The surface to be covered here is mostly β-strand, and it asks for two things at once. Greasy and aromatic side chains need nonpolar cover, while the acidic, basic and polar groups among them need partners or access to water. A small helical binder has to satisfy both with few residues. The target is an archaeal DUF2283 domain-containing protein, and the binder is a 71-residue minibinder. Every structure and every outcome described here comes from a structure prediction model, and no experiment has tested them.

Target sequence: MDVKTKIYYDKDYDQLLISQKQENEKIKHNFMFDDFTISLTGSGKIVAIEVFSASEYLDEMGINSKTLENIQSAEIIIEPKRDFIFIGFMIHSNLITKEGQIRVPLATLPRDYIKA
Starting binder sequence: QASEAAREIAERLVRRYIFFGLLPPEEAREVLTELEKELGGFDFKEGGREVRRNFARVAEQVRDRYLAQPR

Predicted starting complex, target first:
Amino acid sequence: MDVKTKIYYDKDYDQLLISQKQENEKIKHNFMFDDFTISLTGSGKIVAIEVFSASEYLDEMGINSKTLENIQSAEIIIEPKRDFIFIGFMIHSNLITKEGQIRVPLATLPRDYIKA
Amino acid sequence: QASEAAREIAERLVRRYIFFGLLPPEEAREVLTELEKELGGFDFKEGGREVRRNFARVAEQVRDRYLAQPR
Repeated sequence: MDVKTKIYYDKDYDQLLISQKQENEKIKHNFMFDDFTISLTGSGKIVAIEVFSASEYLDEMGINSKTLENIQSAEIIIEPKRDFIFIGFMIHSNLITKEGQIRVPLATLPRDYIKA
Repeated sequence: QASEAAREIAERLVRRYIFFGLLPPEEAREVLTELEKELGGFDFKEGGREVRRNFARVAEQVRDRYLAQPR
């Protein structure tokens, strides 16, 4: 059973939240890097991303407040790389799709995640 | 007096965190109280990006306190 990606933009705080967390998973760590926080399970799986000042942070990727205020759905891909975690997301808004990415250096992650 | 906005902000955050499964529902009252206390005085419209970063740090710290506690 697939868990649908949940996405919410709060225009008052300029905060974007994206989650694929399943009900049977428990968050063990939240880790803030730059203008975003990632949520990890006990196994080190990233299941949620919270972006603060989202329209300012994502503007360089073409994701502005108009896009964020009209989100219909989103998809997220999380791929571990040698030196960082690649977090790619697609936001479907008003018949257009915008793409963004966040790279989280492994040196900034909790030690449990790196060694798992 | 004390900013009603801080309470409103904290309530929205808690509802959103519970909806996304980032905070257990049984912790809602305690987290709401702590967030309101910690977020009092923040001016989101005037403070810009740095204020929002400090807010995010506080919200992360509050959540982590309650995620680590046994219940």

In the starting model, binder helix 1 lays F20 over target K6, I7, Y8, L17 and S19, while R12 and R16 pair with target acids. Binder helix 3 brings R49 and R53 to target D35, R63 to target E50, and F55 and A56 to target F52. Binder L22 and L67, both in loops, cover target I27.

The first design makes the change P24->E in the loop after binder helix 1. It is expected to reduce affinity, so the starting binder remains the current lead. P24 has no steady contact with the target, and E24 leaves the model without a dependable placement. The contacts don't explain the loss; one possibility is that the rigid P helps shape the loop.

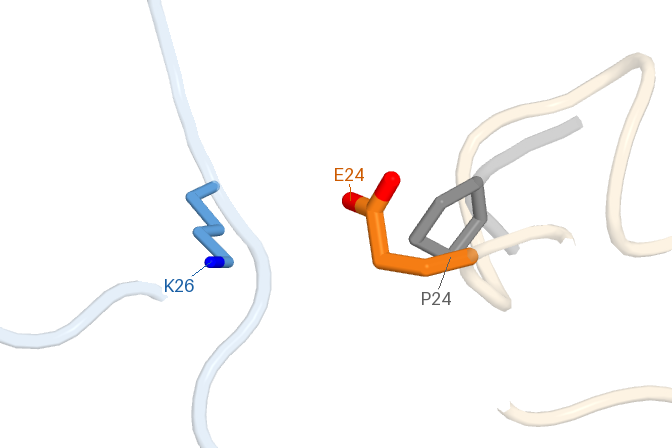
Close-up of P24->E near target K26, with the old side chain gray, the new one orange and the target's residues blue. In every panel, a dashed line is a polar contact in that particular model; the text counts only contacts that most of the models share.

Next comes L22->Y, in the same binder loop. This change too is expected to reduce affinity, and the current lead stays. L22 rests against target L17 and I27, a small greasy patch. With Y22 the predicted pose is no longer reliable, perhaps because the larger, partly polar side chain suits that patch less well.

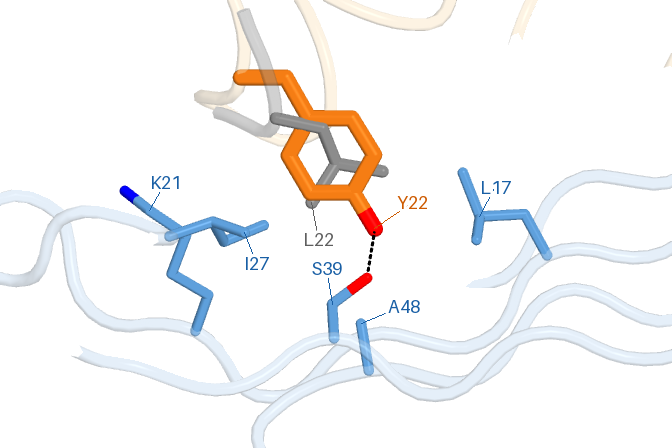
Close-up of L22->Y with target L17, K21, I27, S39 and A48.

The next design carries L67->T, in the loop near the binder's C-terminus. The change is expected to enhance affinity, and it becomes the current lead. L67 covers target I27; T67 instead hydrogen-bonds to target N30. Elsewhere, binder E60 loses its hydrogen bond to the backbone of target M32. The smaller T may simply fit this edge more easily than L.

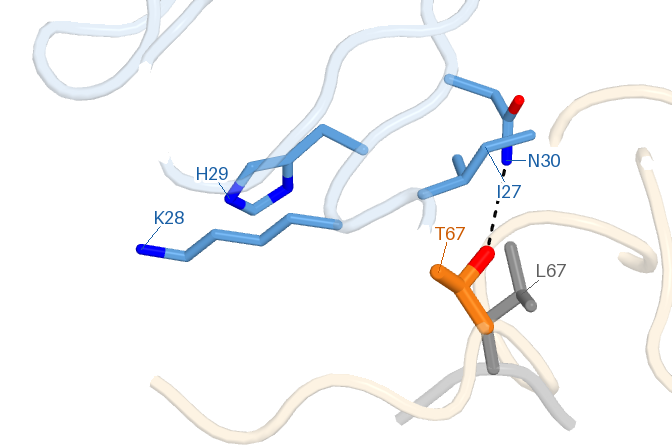
Close-up of L67->T with target I27, K28, H29 and N30.

On that lead, F20->M alters the middle of the helix 1 contact. Affinity is expected to fall, so F20 stays. It covers target K6, I7, Y8, L17 and S19, whereas M20 gives no trustworthy pose from which to read new contacts. M is also hydrophobic, so a loss of greasy character is not an obvious cause, and the reason remains open.

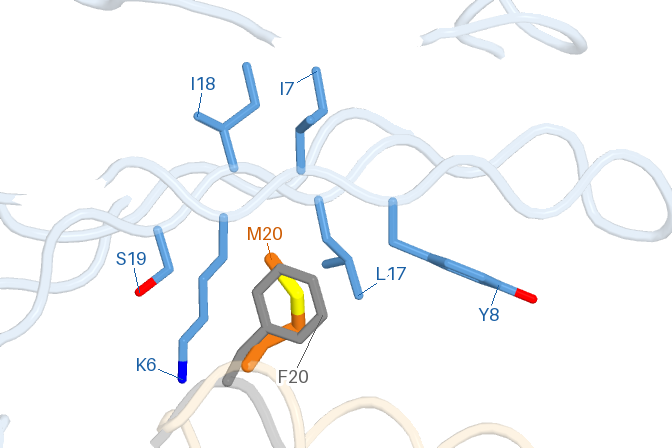
Close-up of F20->M with target K6, I7, Y8, L17, I18 and S19.

R63->A, on binder helix 3, is expected to reduce affinity strongly, and the current lead is kept. R63 forms a salt bridge with target E50. A63 has no charge to offer that acid, which probably accounts for at least part of the drop; the model also loses confidence in how the binder sits.

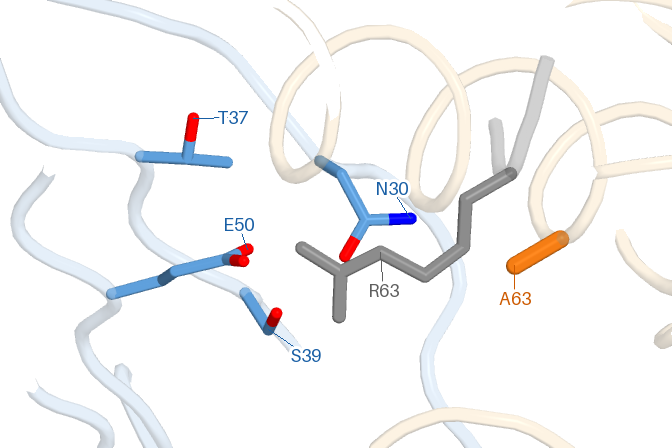
Close-up of R63->A, laid onto the earlier design's pose, with target N30, T37, S39 and E50.

A return to loop position 67 tries T67->V. Expected affinity is about unchanged, so T67 is retained. V67 gives up the hydrogen bond to target N30 and covers target I27 instead. The two side chains are similar in size, and the polar contact and the greasy one seem to be worth about the same here.

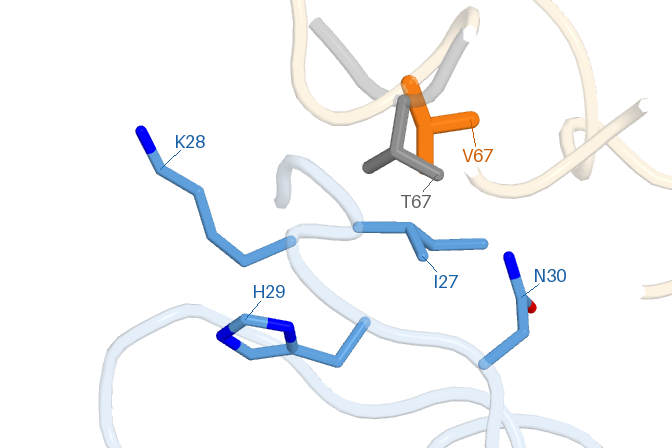
Close-up of T67->V with target I27, K28, H29 and N30.

F55->W swaps one aromatic for a larger one on binder helix 3. It is expected to reduce affinity, and F55 stays in the current lead. F55 lies against target F52. W55 has no dependable predicted placement, and its extra bulk may be hard to fit between the helix and the strands.

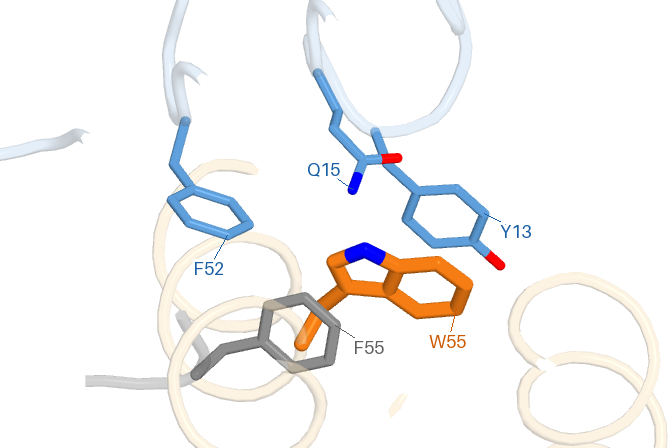
Close-up of F55->W with target Y13, Q15 and F52.

D64->V, near the end of binder helix 3, is expected to enhance affinity and becomes the current lead. D64 hydrogen-bonds to the backbone of target N30 and also lies against that residue; V64 covers both N30 and M32. A nonpolar side chain probably suits M32 better than an acid does. The whole pose also shifts: binder L13 now meets target Y13, L22 moves onto E50 and R49 hydrogen-bonds to Y9, while Y17 loses its contacts with E50 and G21 its backbone hydrogen bond to K21. The gain therefore can't be pinned on position 64 contacts alone.

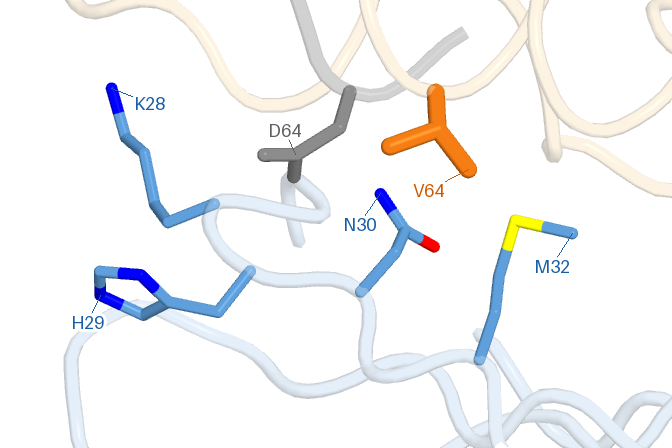
Close-up of D64->V with target K28, H29, N30 and M32.

In this shifted pose, F20->M is tried again. This time affinity is expected to hold about level, and the current lead keeps F20. M20 covers target K6, I7, L17 and I18, and the backbone hydrogen bond from position 20 to target S19 survives. M appears able to replace most of F's greasy contact, so the effect of this change seems to depend on the rest of the binder.

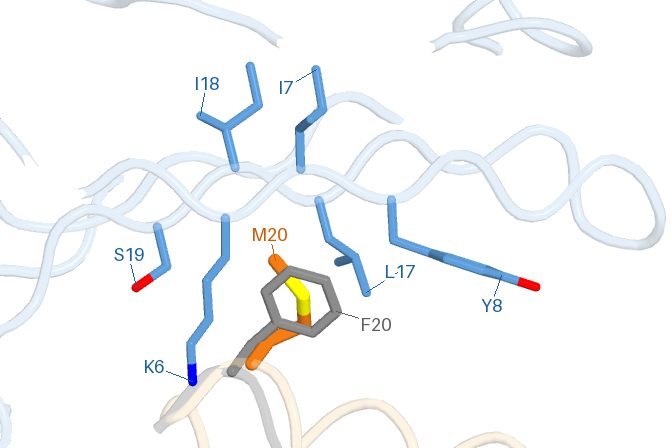
Close-up of F20->M in the newer lead, with target K6, I7, Y8, L17, I18 and S19.

Y17->H, on binder helix 1, is expected to reduce affinity severely, leaving Y17 in place. Y17 makes only light contact with target Q15 and E50, and H17 yields no dependable pose. So slight a contact doesn't account for so large a loss.

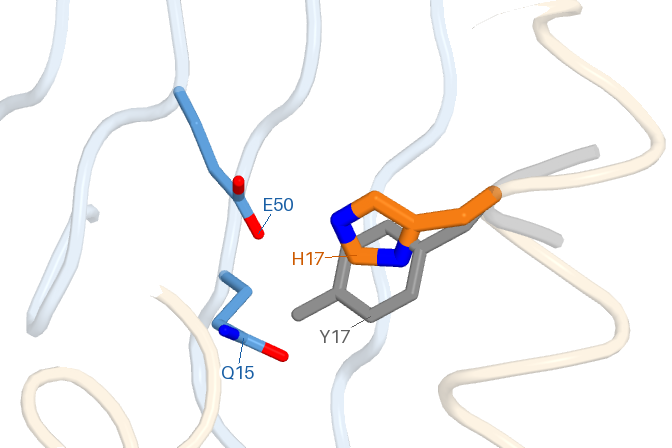
Close-up of Y17->H with target Q15 and E50.

L13->A, one helical turn before Y17, also carries a large expected loss of affinity, and the current lead is unchanged. L13 lies against the ring of target Y13. A13 is much smaller and likely leaves that aromatic surface poorly covered, though the model no longer offers a firm pose to confirm it.

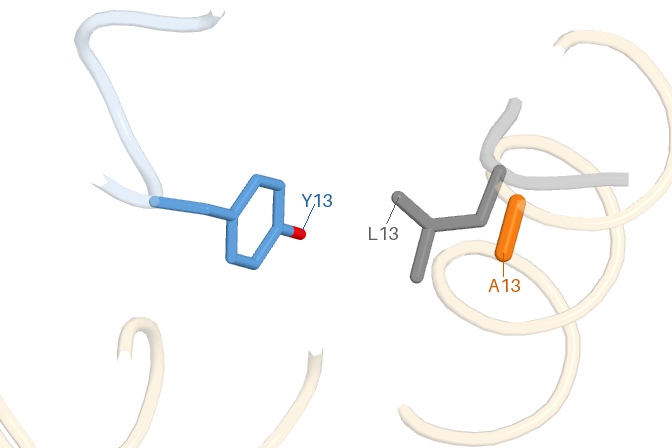
Close-up of L13->A with target Y13.

R52->M, on binder helix 3, is expected to enhance affinity and is carried forward as the current lead. Since the pose shifted, R52 has rested on target Y13 without a salt bridge. M52 covers Y13 and also touches D12. An uncharged, flexible side chain is probably a better match for the aromatic ring.

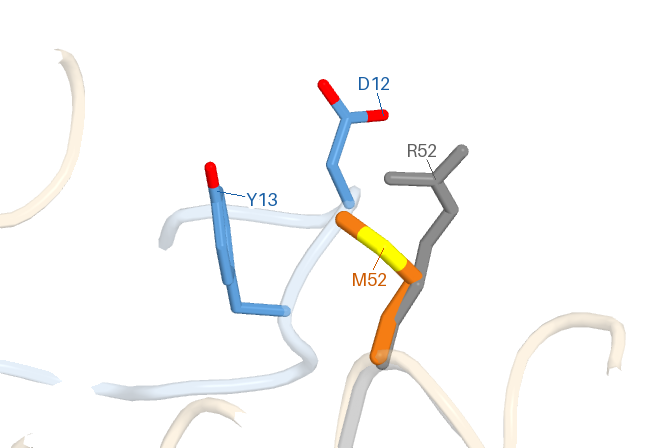
Close-up of R52->M with target D12 and Y13.

The next design makes two changes together, F20->M and V64->I. The pair is expected to enhance affinity and becomes the current lead. M20 covers target K6, I7, Y8, L17 and I18, a wider patch than F20 has in this lead, and keeps the backbone hydrogen bond to S19. I64 stays on N30 and M32, as V64 did. Binder Y17 also gains contact with L17, and R63 a hydrogen bond to S39. Added greasy cover may help, but V64->I is never tried alone, so the credit can't be divided.

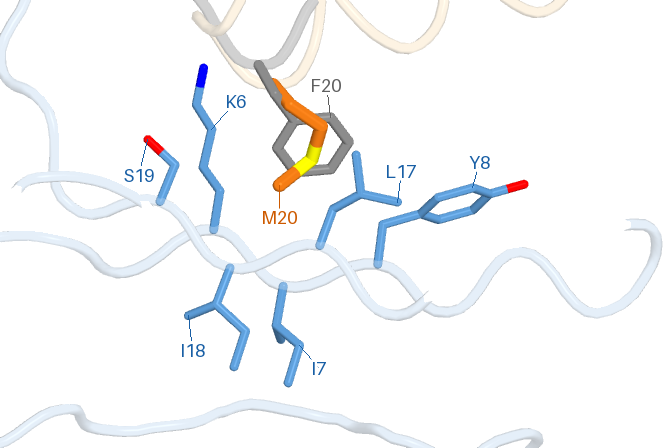
Close-up of F20->M, from the design that also carries V64->I, with target K6, I7, Y8, L17, I18 and S19.

E60->G removes a whole side chain from binder helix 3, yet expected affinity is about unchanged, and the current lead keeps E60. E60 hydrogen-bonds to target T37 and lies against M32, T37 and F52, but it also sits close to E50, another acid. G60 has only faint contacts. Relief from that like-charge clash may offset what is lost. Around it, Y17 regains contacts with Q15 and E50, while R16 loses its contacts with D10 and Q15.

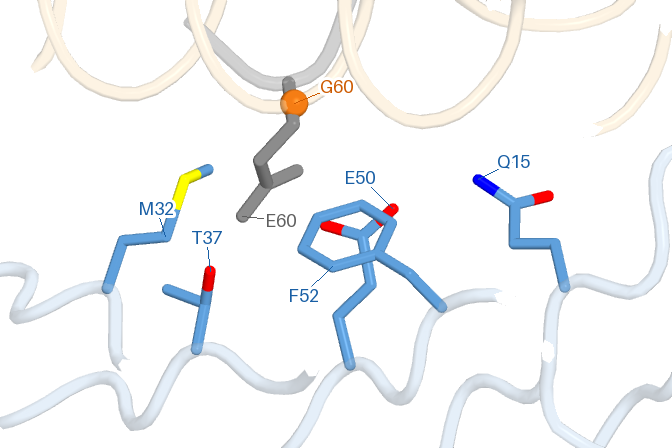
Close-up of E60->G with target Q15, M32, T37, E50 and F52.

T67->W puts a large aromatic at the loop position already tried with L, T and V. Affinity is expected to drop sharply, so T67 stays. W67 reaches target I27, as V67 did, but without V67's neutral result, so bulk is the likelier problem. Binder R16 also loses contacts with D10 and Q15, and Y17 its contact with L17.

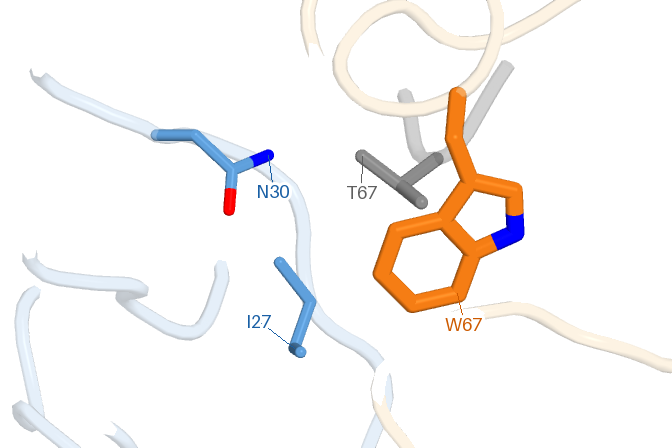
Close-up of T67->W with target I27 and N30.

R71->S changes the binder's last residue. Expected affinity is about the same, and the current lead stands. Neither R71 nor S71 has a steady target contact, which fits the lack of effect.

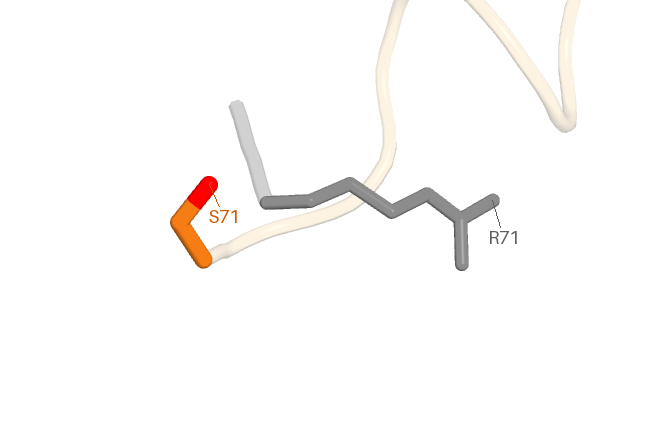
Close-up of R71->S, the old binder laid onto the new pose, with no target residue close enough to be drawn.

The best design overall is therefore the one that pairs M20 with I64, and it also carries M52 and T67. Its affinity is predicted to be far higher than the starting binder's, and its modelled interface is confident.

Final binder sequence: QASEAAREIAERLVRRYIFMGLLPPEEAREVLTELEKELGGFDFKEGGREVMRNFARVAEQVRIRYTAQPR

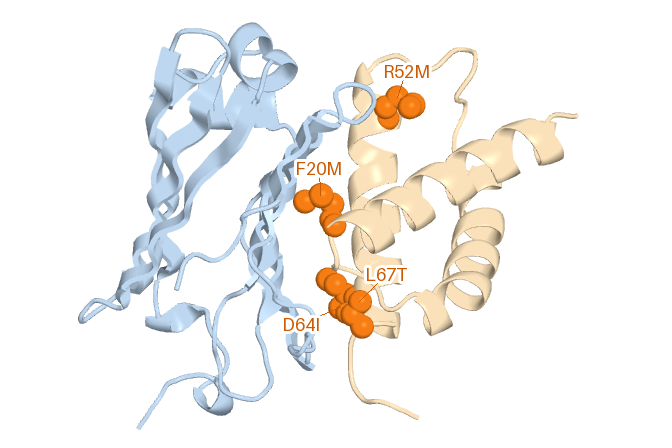
The whole final complex, target pale blue and binder pale orange, with the side chains that differ from the start shown as orange spheres.

For this target, the predictions favor a binder that is greasy in the middle and positively charged where the target is acidic. On helix 1, position 13 needs L's bulk against Y13, and Y17 is preferred to H. Position 20 wants a sizeable hydrophobic side chain over K6, I7, Y8, L17 and I18; F and M both serve, depending on their surroundings. On helix 3, M at 52 suits Y13 better than R does, F55 is favored over W, and a nonpolar residue at 64 suits N30 and M32, with V or I both workable. R63 should keep its positive charge for E50. In the final model R12, R16, R49, R53 and R57 also pair with target acids, though none of these was varied. Position 67 favors small T or V over L, and above all over W. In the loop, P24 and L22 are best left alone. Position 60 tolerates loss of its side chain, and position 71 matters little.